Interviewer: The target is the flagellar protein FlgN from Guyparkeria, possibly just one domain of it: MTDVSSIEASIEELDGLALSLDQIASRIEAGDQDETLSEMAEGLDQAEAQIAELVVEAESRQQLGDPRLVALKSDWLNRFERFFGLVERARRQLNGEAELRLSRHRASDAYLKNQVS

The starting design is an antibody Fv: VH: DVQLQESGPSLVKPSQTLSLTCSVTGDLISSNFWSWIRKFPGNRLEYMGYVFSSRRPYYNPSLKSRISITRDTSKNQYYLDLNSVTTEDTATYYCANRIMEYWGQGTLVTVSA VL: DIVLTQSPATLSVTPGNSVSLSCRASQSIIKMLHWYQQKSHESPRLLIKFASFPESGIPSRFSGSGSGTDFTLSINSVETEDFGMYFCQQSLFGLRTFGGGTKLEIK

Co-folded model of the target and the binder:
């Protein structure tokens, strides 16, 4: 029987998800932030869920010490940290841009009122 | 728009099996992780486990010899069976989706002789 | 395996004042930490996900911060509707676990 949940098959699925998350990250870095931040959050949730499932399967097969699984977990911890950092920076930039627009709008309104008065 | 509703008995005798149903509307049971959580008297929460797709359910190790989480995609329901209950299993039982964004109302189950 | 320790266990506050609730993880969970509110006779409500991302519809007075092992939920200008239990929860690979909770009560 081919082991559908084998460590190798699961790693390949997660590699595909990593590529998808990298594409979302590129869109965020390019300034496409409205709905892409939500897409990133959902992708991170999915990645965590798939890794949790792999850990459960590995535990049931007494394979928690498999070097491939250990490396996978380490690689994904680094990806999570990178993606969280990206999302935090993007959110700060978005909030900062909104505050700047409001500040410019308020300043413009004050200037216009002074011209009229 | 996802809604979850727990159903089942409110009183179970020690040594029996506690069996609960979660009915889901607004999402397909086959497309997500579905969890059971319980809250003990004294406000302690315990994550009991989840079920996802055709893969093996995940169970809290403290419960793994007594717990079963199953699903029926045709009814869009998933289930909790907890065997050999004691009074320490008295709690409010909740069903929830994977990230616990949506919760059922909760159902109090009392284990008493 | 991952233990979340919330402090204080009970926090008494006069409405209008600000508070901070602490959650500490026994090992790094990066930002895989979420905050829930549970009022009497209600189901838990997700407030903050991934340490600092507010859920839709959550009042702006709620904010979260932290990474690694130390996390904070801040409530600026507590309102009477905010009293209840607050739980942190982690979702780093495998078993989801909850902290013991902090009860926010009127002083």
């Amino acid at each position: 029987m081919t082991d559908v949940s084998s460590i190798e098959a699961s790693i390949e699925e997660l590699d595909g998800l990593a590529l998808s998350l990298d594409q979302i990250a590129s869109r965020i870095e390019a300034g496409d932030q409205d709905e892409t931040l939500s897409e990133m959050a959902e992708g991170l949730d999915q990645a965590e869920a798939q890794i949790a499932e792999l850990v459960v399967e590995a535990e049931s097969r007494q394979q928690l010490g498999d070097p491939r699984l250990v490396a996978l977990k380490s690689d994904w911890l680094n990806r999570f940290e990178r993606f969280f950092g990206l999302v935090e920076r993007a959110r700060r930039q978005l909030n900062g841009e909104a505050e700047l627009r409001l500040s410019r709008h308020r300043a413009s309104d004050a200037y216009l009122k002074n011209q009229v008065s | 728009d996802v809604q979850l509703q727990e159903s089942g008995p409110s009183l179970v005798k020690p040594s029996q099996t506690l069996s609960l149903t979660c009915s889901v509307t607004g999402d397909l049971i086959s497309s997500n992780f579905w969890s059971w959580i319980r809250k003990f008297p004294g406000n302690r929460l315990e994550y009991m486990g989840y079920v996802f797709s055709s893969r093996r359910p995940y169970y809290n190790p403290s419960l793994k010899s007594r717990i079963s989480i199953t699903r029926d995609t045709s009814k869009n329901q998933y289930y909790l069976d907890l065997n050999s209950v004691t009074t320490e299993d008295t709690a409010t039982y909740y069903c929830a989706n994977r990230i616990m964004e949506y919760w059922g109302q909760g159902t109090l189950v009392t284990v008493s002789a | 395996d991952i233990v979340l320790t919330q402090s204080p266990a009970t926090l008494s506050v006069t409405p209008g004042n600000s508070v901070s609730l602490s959650c500490r993880a026994s090992q790094s969970i990066i930002k895989m930490l979420h905050w829930y509110q549970q009022k009497s006779h209600e189901s838990p409500r997700l407030l903050i996900k991934f340490a600092s991302f507010p859920e839709s519809g959550i009042p702006s007075r709620f904010s979260g911060s932290g990474s690694g092992t130390d996390f904070t939920l801040s409530i600026n200008s507590v309102e009477t509707e905010d009293f209840g239990m607050y739980f942190c929860q982690q979702s780093l690979f495998g078993l989801r676990t909850f902290g013991g909770g902090t009860k926010l009560e009127i002083k």

How does it sit?

Designer: H: and L: mark its heavy and light chains, each numbered sequentially, and unprefixed residues are the target's. The light chain covers a hydrophobic patch including L77, F80 and F84, while the heavy chain lies along A49, E53 and V56. Salt bridges reach E48, E53 and E88. All structures and outcomes here come from a structural model, so they are plausible but untested predictions.

Interviewer: The first candidate combines H:R55T in CDR-H2 with L:F50N in CDR-L2. What happens?

Designer: Predicted binding is much weaker, and the model finds no reliable placement. H:R55 forms the salt bridge with E53, and L:F50 rests against D45 and F84. Small polar replacements probably supply neither role, so we keep the starting design.

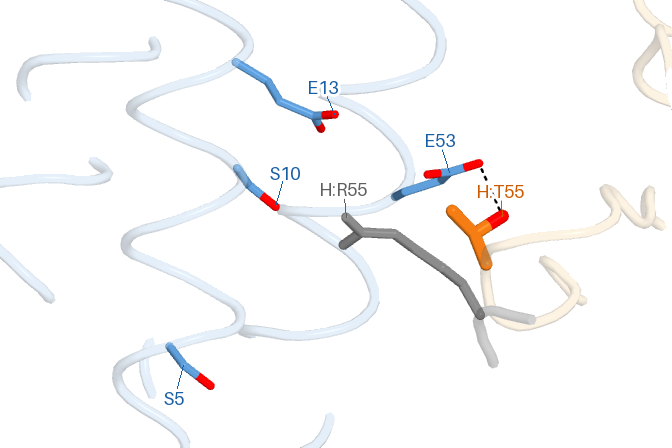
H:R55T is shown with E53 and E13, with the old side chain gray, the new one orange and target residues blue. These views use one predicted model apiece and draw its polar contacts as dashes; the text goes by what most predictions agree on, which may be fewer bonds.

Interviewer: What about H:F33L in CDR-H1 with L:S52W in CDR-L2?

Designer: The pair is expected to enhance affinity and becomes the working design. H:L33 keeps the contact with A49. L:W52 trades serine's hydrogen bonds to E88 and R91 for packing against V87 and R91, while H:R55 loses its packing with E53. The broad indole may bury more surface, though neither mutation is isolated.

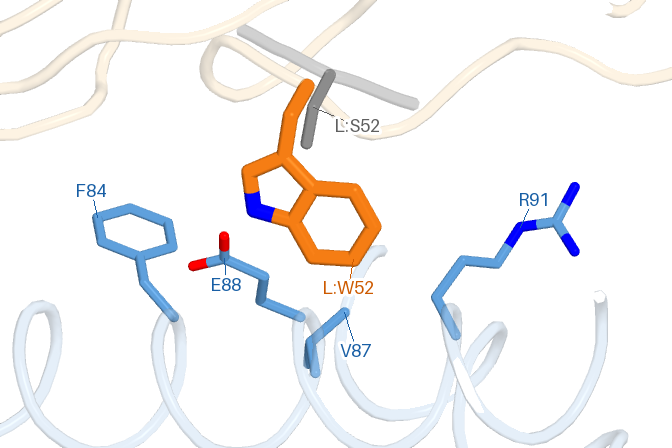
L:S52W is shown with F84, V87, E88 and R91.

Interviewer: And H:F52D in CDR-H2 with L:I30L in CDR-L1?

Designer: That candidate is inferior by the score. H:F52 lies against A52 and E53, whereas aspartate puts a negative charge near E53, probably causing repulsion. L:L30 retains isoleucine's contacts with E81 and F84 but misses F80.

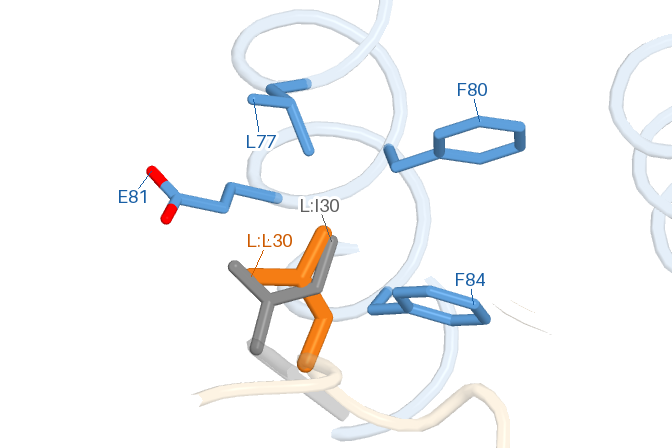
L:I30L is shown with F80, E81 and F84.

Interviewer: How do H:P57T in CDR-H2 and L:M32F in CDR-L1 fare?

Designer: They are predicted to be beneficial, and both carry forward. L:F32 adds F80 to methionine's contacts with E48 and F84, plausibly because a ring fits well among aromatic neighbours. H:T57 grazes V56, where proline has no consistent contact. Elsewhere, H:R56 gains E57 and L:L92 gains L77, while H:I99 loses D45.

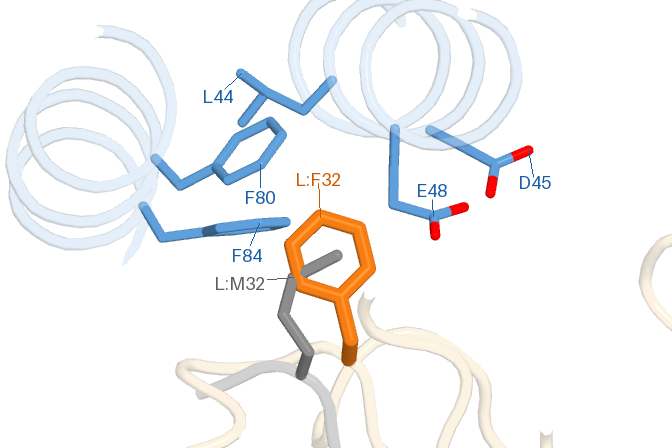
L:M32F is shown with E48, F80 and F84.

Interviewer: What follows from L:K31I in CDR-L1 and L:L92H in CDR-L3?

Designer: The predicted effect is strongly negative, with no dependable docking. Isoleucine cannot reproduce the salt bridge from L:K31 to E88, and histidine brings polarity where L:L92 meets L77 and F80. Either could be responsible.

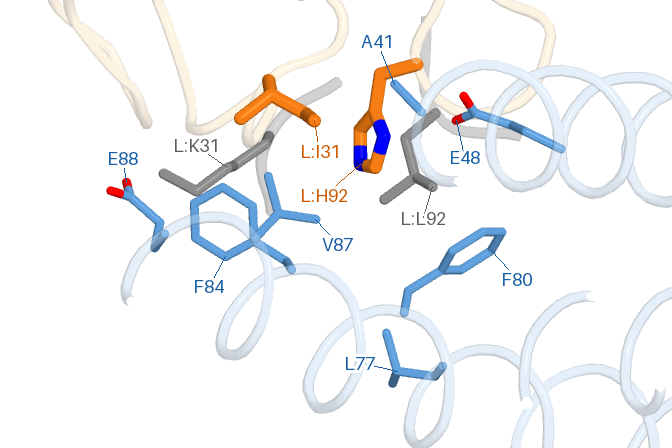
L:K31I and L:L92H are shown with L77, F80, F84 and E88.

Interviewer: Suppose we pair H:R98Y in CDR-H3 with L:K31N.

Designer: Predicted binding is stronger, making this the working design. H:Y98 exchanges arginine's salt bridge with D45 for a hydrogen bond to E48, still touching A49. L:N31 keeps F84 but gives up the E88 bridge, which therefore seems dispensable. D45 finds new partners in the framework residue L:K49 and in H:I99, perhaps compensating. L:F50 trades D45 for L44, L:F32 loses F84, and L:W52 loses V87.

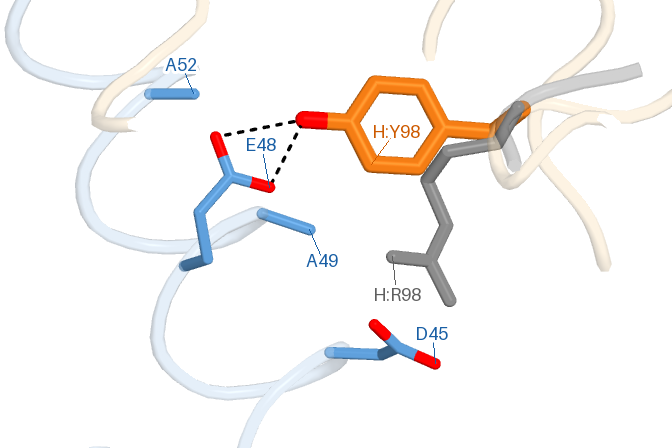
H:R98Y is shown with D45, E48 and A49.

Interviewer: What about L:F53T in CDR-L2 with L:L92P?

Designer: They are expected to reduce affinity sharply, and the placement becomes uncertain. L:F53 spans L37, M40, V87 and R91, probably too much surface for threonine. Proline replaces a leucine touching L77 and also restricts the backbone.

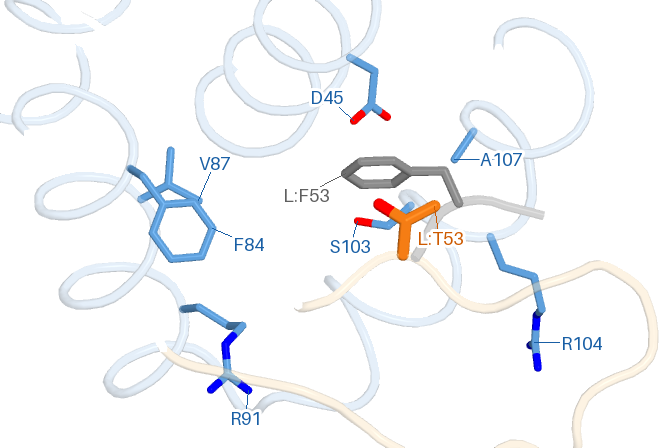
L:F53T is shown with F84, V87 and R91.

Interviewer: And L:L92P with H:M100A in CDR-H3?

Designer: This is predicted to be deleterious. Neither H:M100 nor its alanine replacement consistently touches the target. L:P92 leaves L77 and only brushes E48, and L:I30 loses L77 and F80. Despite gains elsewhere, thinner coverage of that hydrophobic patch may explain the result.

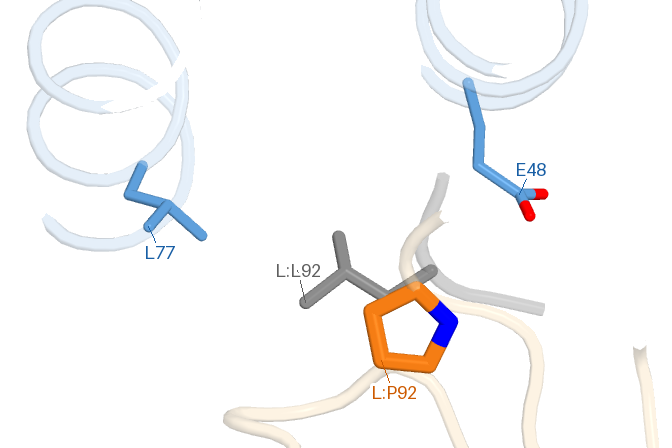
L:L92P is shown with E48 and L77.

Interviewer: How does H:Y58W in CDR-H2 do alongside L:F53T?

Designer: It is far inferior by the score. Tryptophan retains tyrosine's contact with V56, but L:T53 keeps only a faint touch on R91. L:F50 also loses A41 and L44, suggesting that this end of the interface loosens.

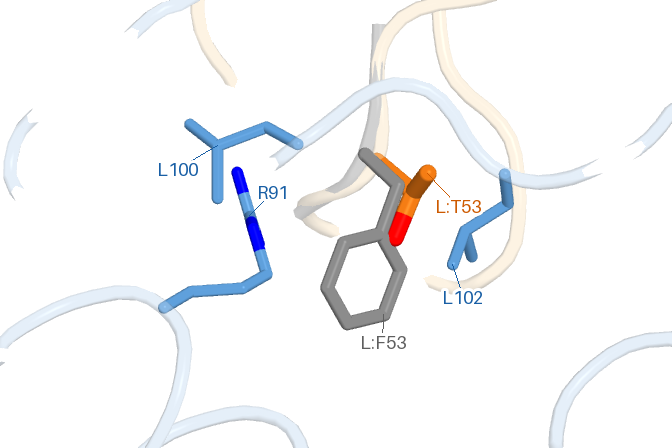
L:F53T is shown with R91, L100 and L102, with the old binder laid onto the new pose.

Interviewer: And H:Y58W with L:G94P in CDR-L3?

Designer: Predicted binding is far weaker. H:W58 again meets V56, while proline loses glycine's light contacts with E48 and A52. L:L92 and L:F93 both leave L77, and L:F93 loses its backbone hydrogen bond to E48. Proline may distort the loop, though the tryptophan could also contribute.

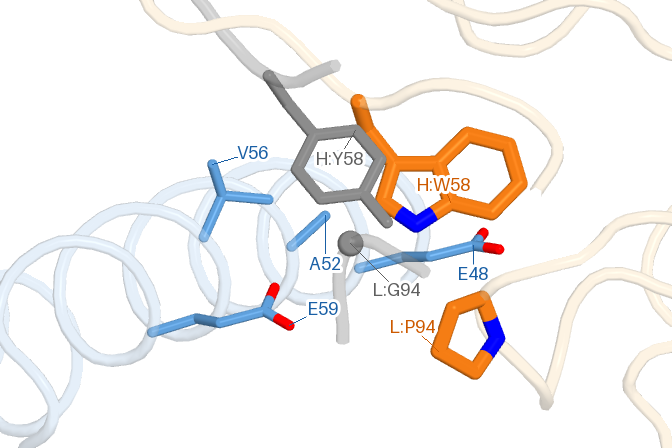
H:Y58W and L:G94P are shown with E48, A52 and V56.

Interviewer: What does H:L33S with L:F53T give?

Designer: The predicted effect is negative. Serine loses leucine's marginal contact with A49, and L:T53 again abandons L37, M40 and V87. L:F93 also loses F80 and its bond to E48. The recurring pattern suggests that L:53 needs a large hydrophobic side chain.

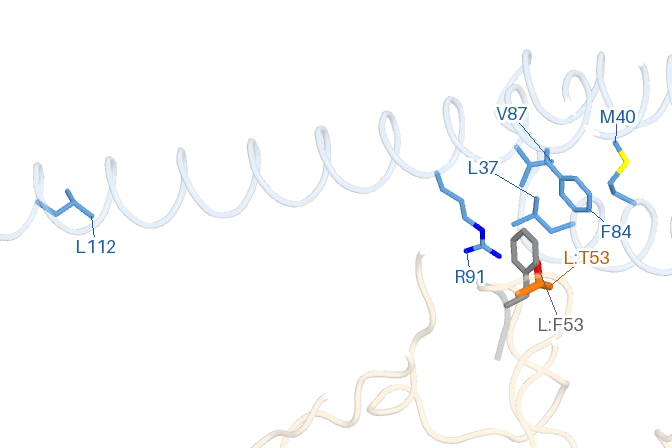
L:F53T is shown with L37, M40, V87 and R91.

Interviewer: What about L:P54A and L:S56L, both in CDR-L2?

Designer: They are predicted to be neutral, so the working design stands. The pose moves, but neither position makes a lasting target contact before or after.

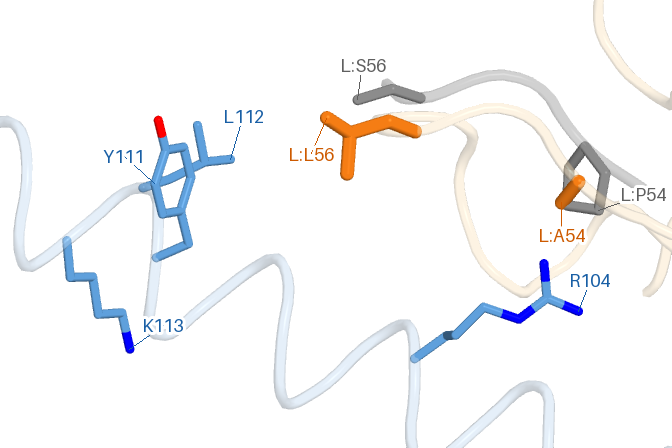
L:P54A and L:S56L are shown with R104, Y111, L112 and K113.

Interviewer: And L:S91W with L:F93N, both in CDR-L3?

Designer: Expected affinity falls steeply, and no trustworthy pose emerges. L:F93 nestles among I51, L77 and F80, a nonpolar site that probably suits asparagine poorly. L:S91 only skims E48, and tryptophan there may crowd the interface.

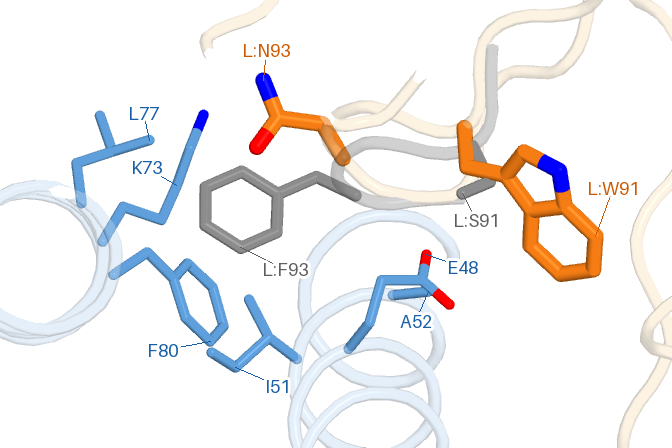
L:F93N and L:S91W are shown with E48, I51, L77 and F80, with the variant laid onto the earlier design's pose.

Interviewer: How about H:F52Y with L:F93I?

Designer: The pair is predicted to be strongly deleterious. L:I93 keeps L77 and the backbone bond to E48 but misses I51 and F80, so hydrophobicity without the ring's reach may be insufficient. H:Y52 loses phenylalanine's contacts with A52 and E53, and H:S54 loses its hydrogen bond to E53.

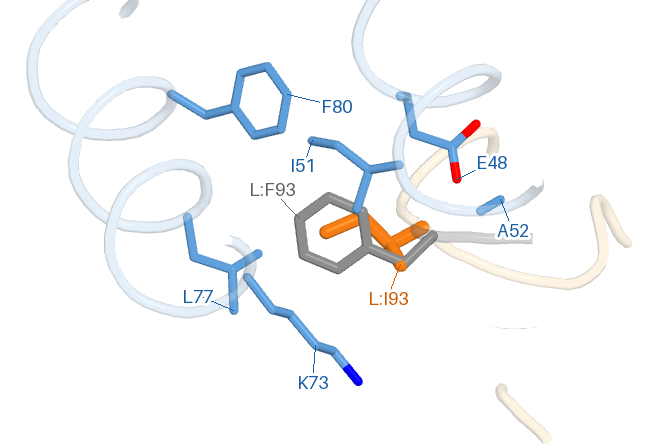
L:F93I is shown with E48, I51, L77 and F80.

Interviewer: What happens with L:W52S and L:L92P?

Designer: Predicted binding is much weaker, without a credible placement. Reverting to serine removes the indole lying across F84, E88 and R91, while proline replaces the leucine beside L77. The cost exceeds that of L:L92P with H:M100A, hinting that the tryptophan matters.

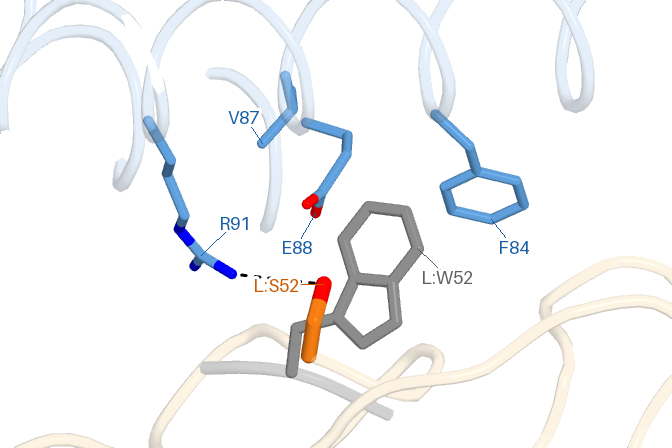
L:W52S is shown with F84, E88 and R91.

Interviewer: And H:Y98I with L:S56I?

Designer: The predicted effect is strongly negative. H:I98 loses both the hydrogen bond to E48 and the contact with A49, and neighbouring H:I99 loses D45. L:56 stays clear of the target either way, so losing tyrosine's reach and hydroxyl is the likelier cause.

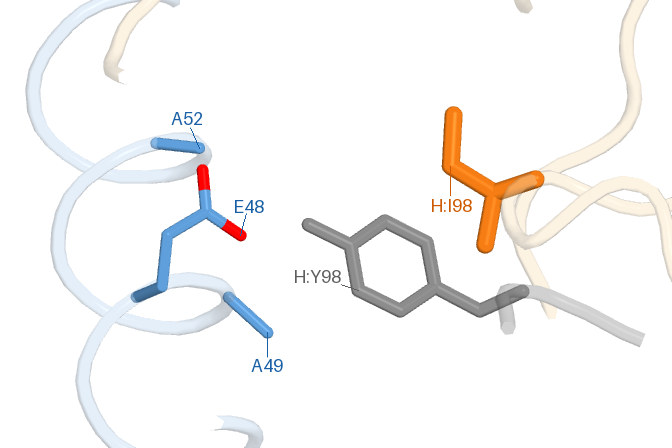
H:Y98I is shown with E48, A49 and A52.

Interviewer: Which design comes out best overall?

Designer: The one carrying H:F33L, H:P57T, H:R98Y, L:K31N, L:M32F and L:S52W. It is far superior to the start by the score, and its interface is confidently modelled. Its sequence is: VH: DVQLQESGPSLVKPSQTLSLTCSVTGDLISSNLWSWIRKFPGNRLEYMGYVFSSRRTYYNPSLKSRISITRDTSKNQYYLDLNSVTTEDTATYYCANYIMEYWGQGTLVTVSA VL: DIVLTQSPATLSVTPGNSVSLSCRASQSIINFLHWYQQKSHESPRLLIKFAWFPESGIPSRFSGSGSGTDFTLSINSVETEDFGMYFCQQSLFGLRTFGGGTKLEIK

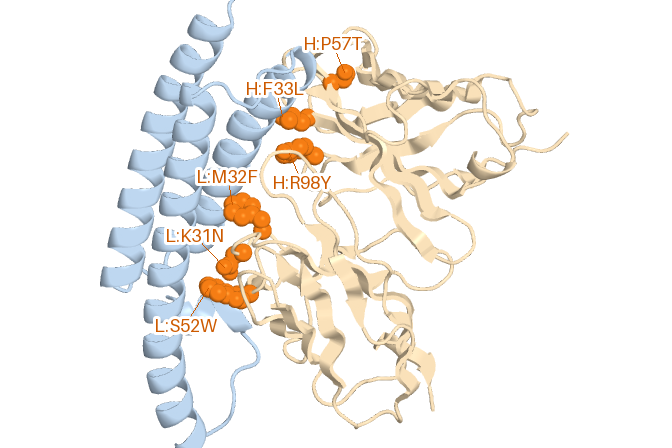
The final complex shows the target in pale blue, the binder in pale orange and side chains that differ from the start as orange spheres.

Interviewer: What does this target want from a binder?

Designer: The predictions favor broad hydrophobic coverage of its helices, though paired mutations leave individual roles uncertain. That means aromatics at L:F93 for I51, L77 and F80, at L:F53 for L37, M40 and V87, and at L:F32, L:F50 and L:W52 around F80 and F84. Aliphatic L:I30 and L:L92 cover L77, while H:F52 and H:Y58 cover A52 and V56.

They also favor hydrogen-bond donors and positive charges facing the acidic residues: H:Y98 and L:R96 at E48, L:K49 at D45, H:S54 at E53 and H:R56 at E57. They disfavor shrinking the aromatic anchors, placing negative charge beside E53, and putting proline at L:92 or L:94.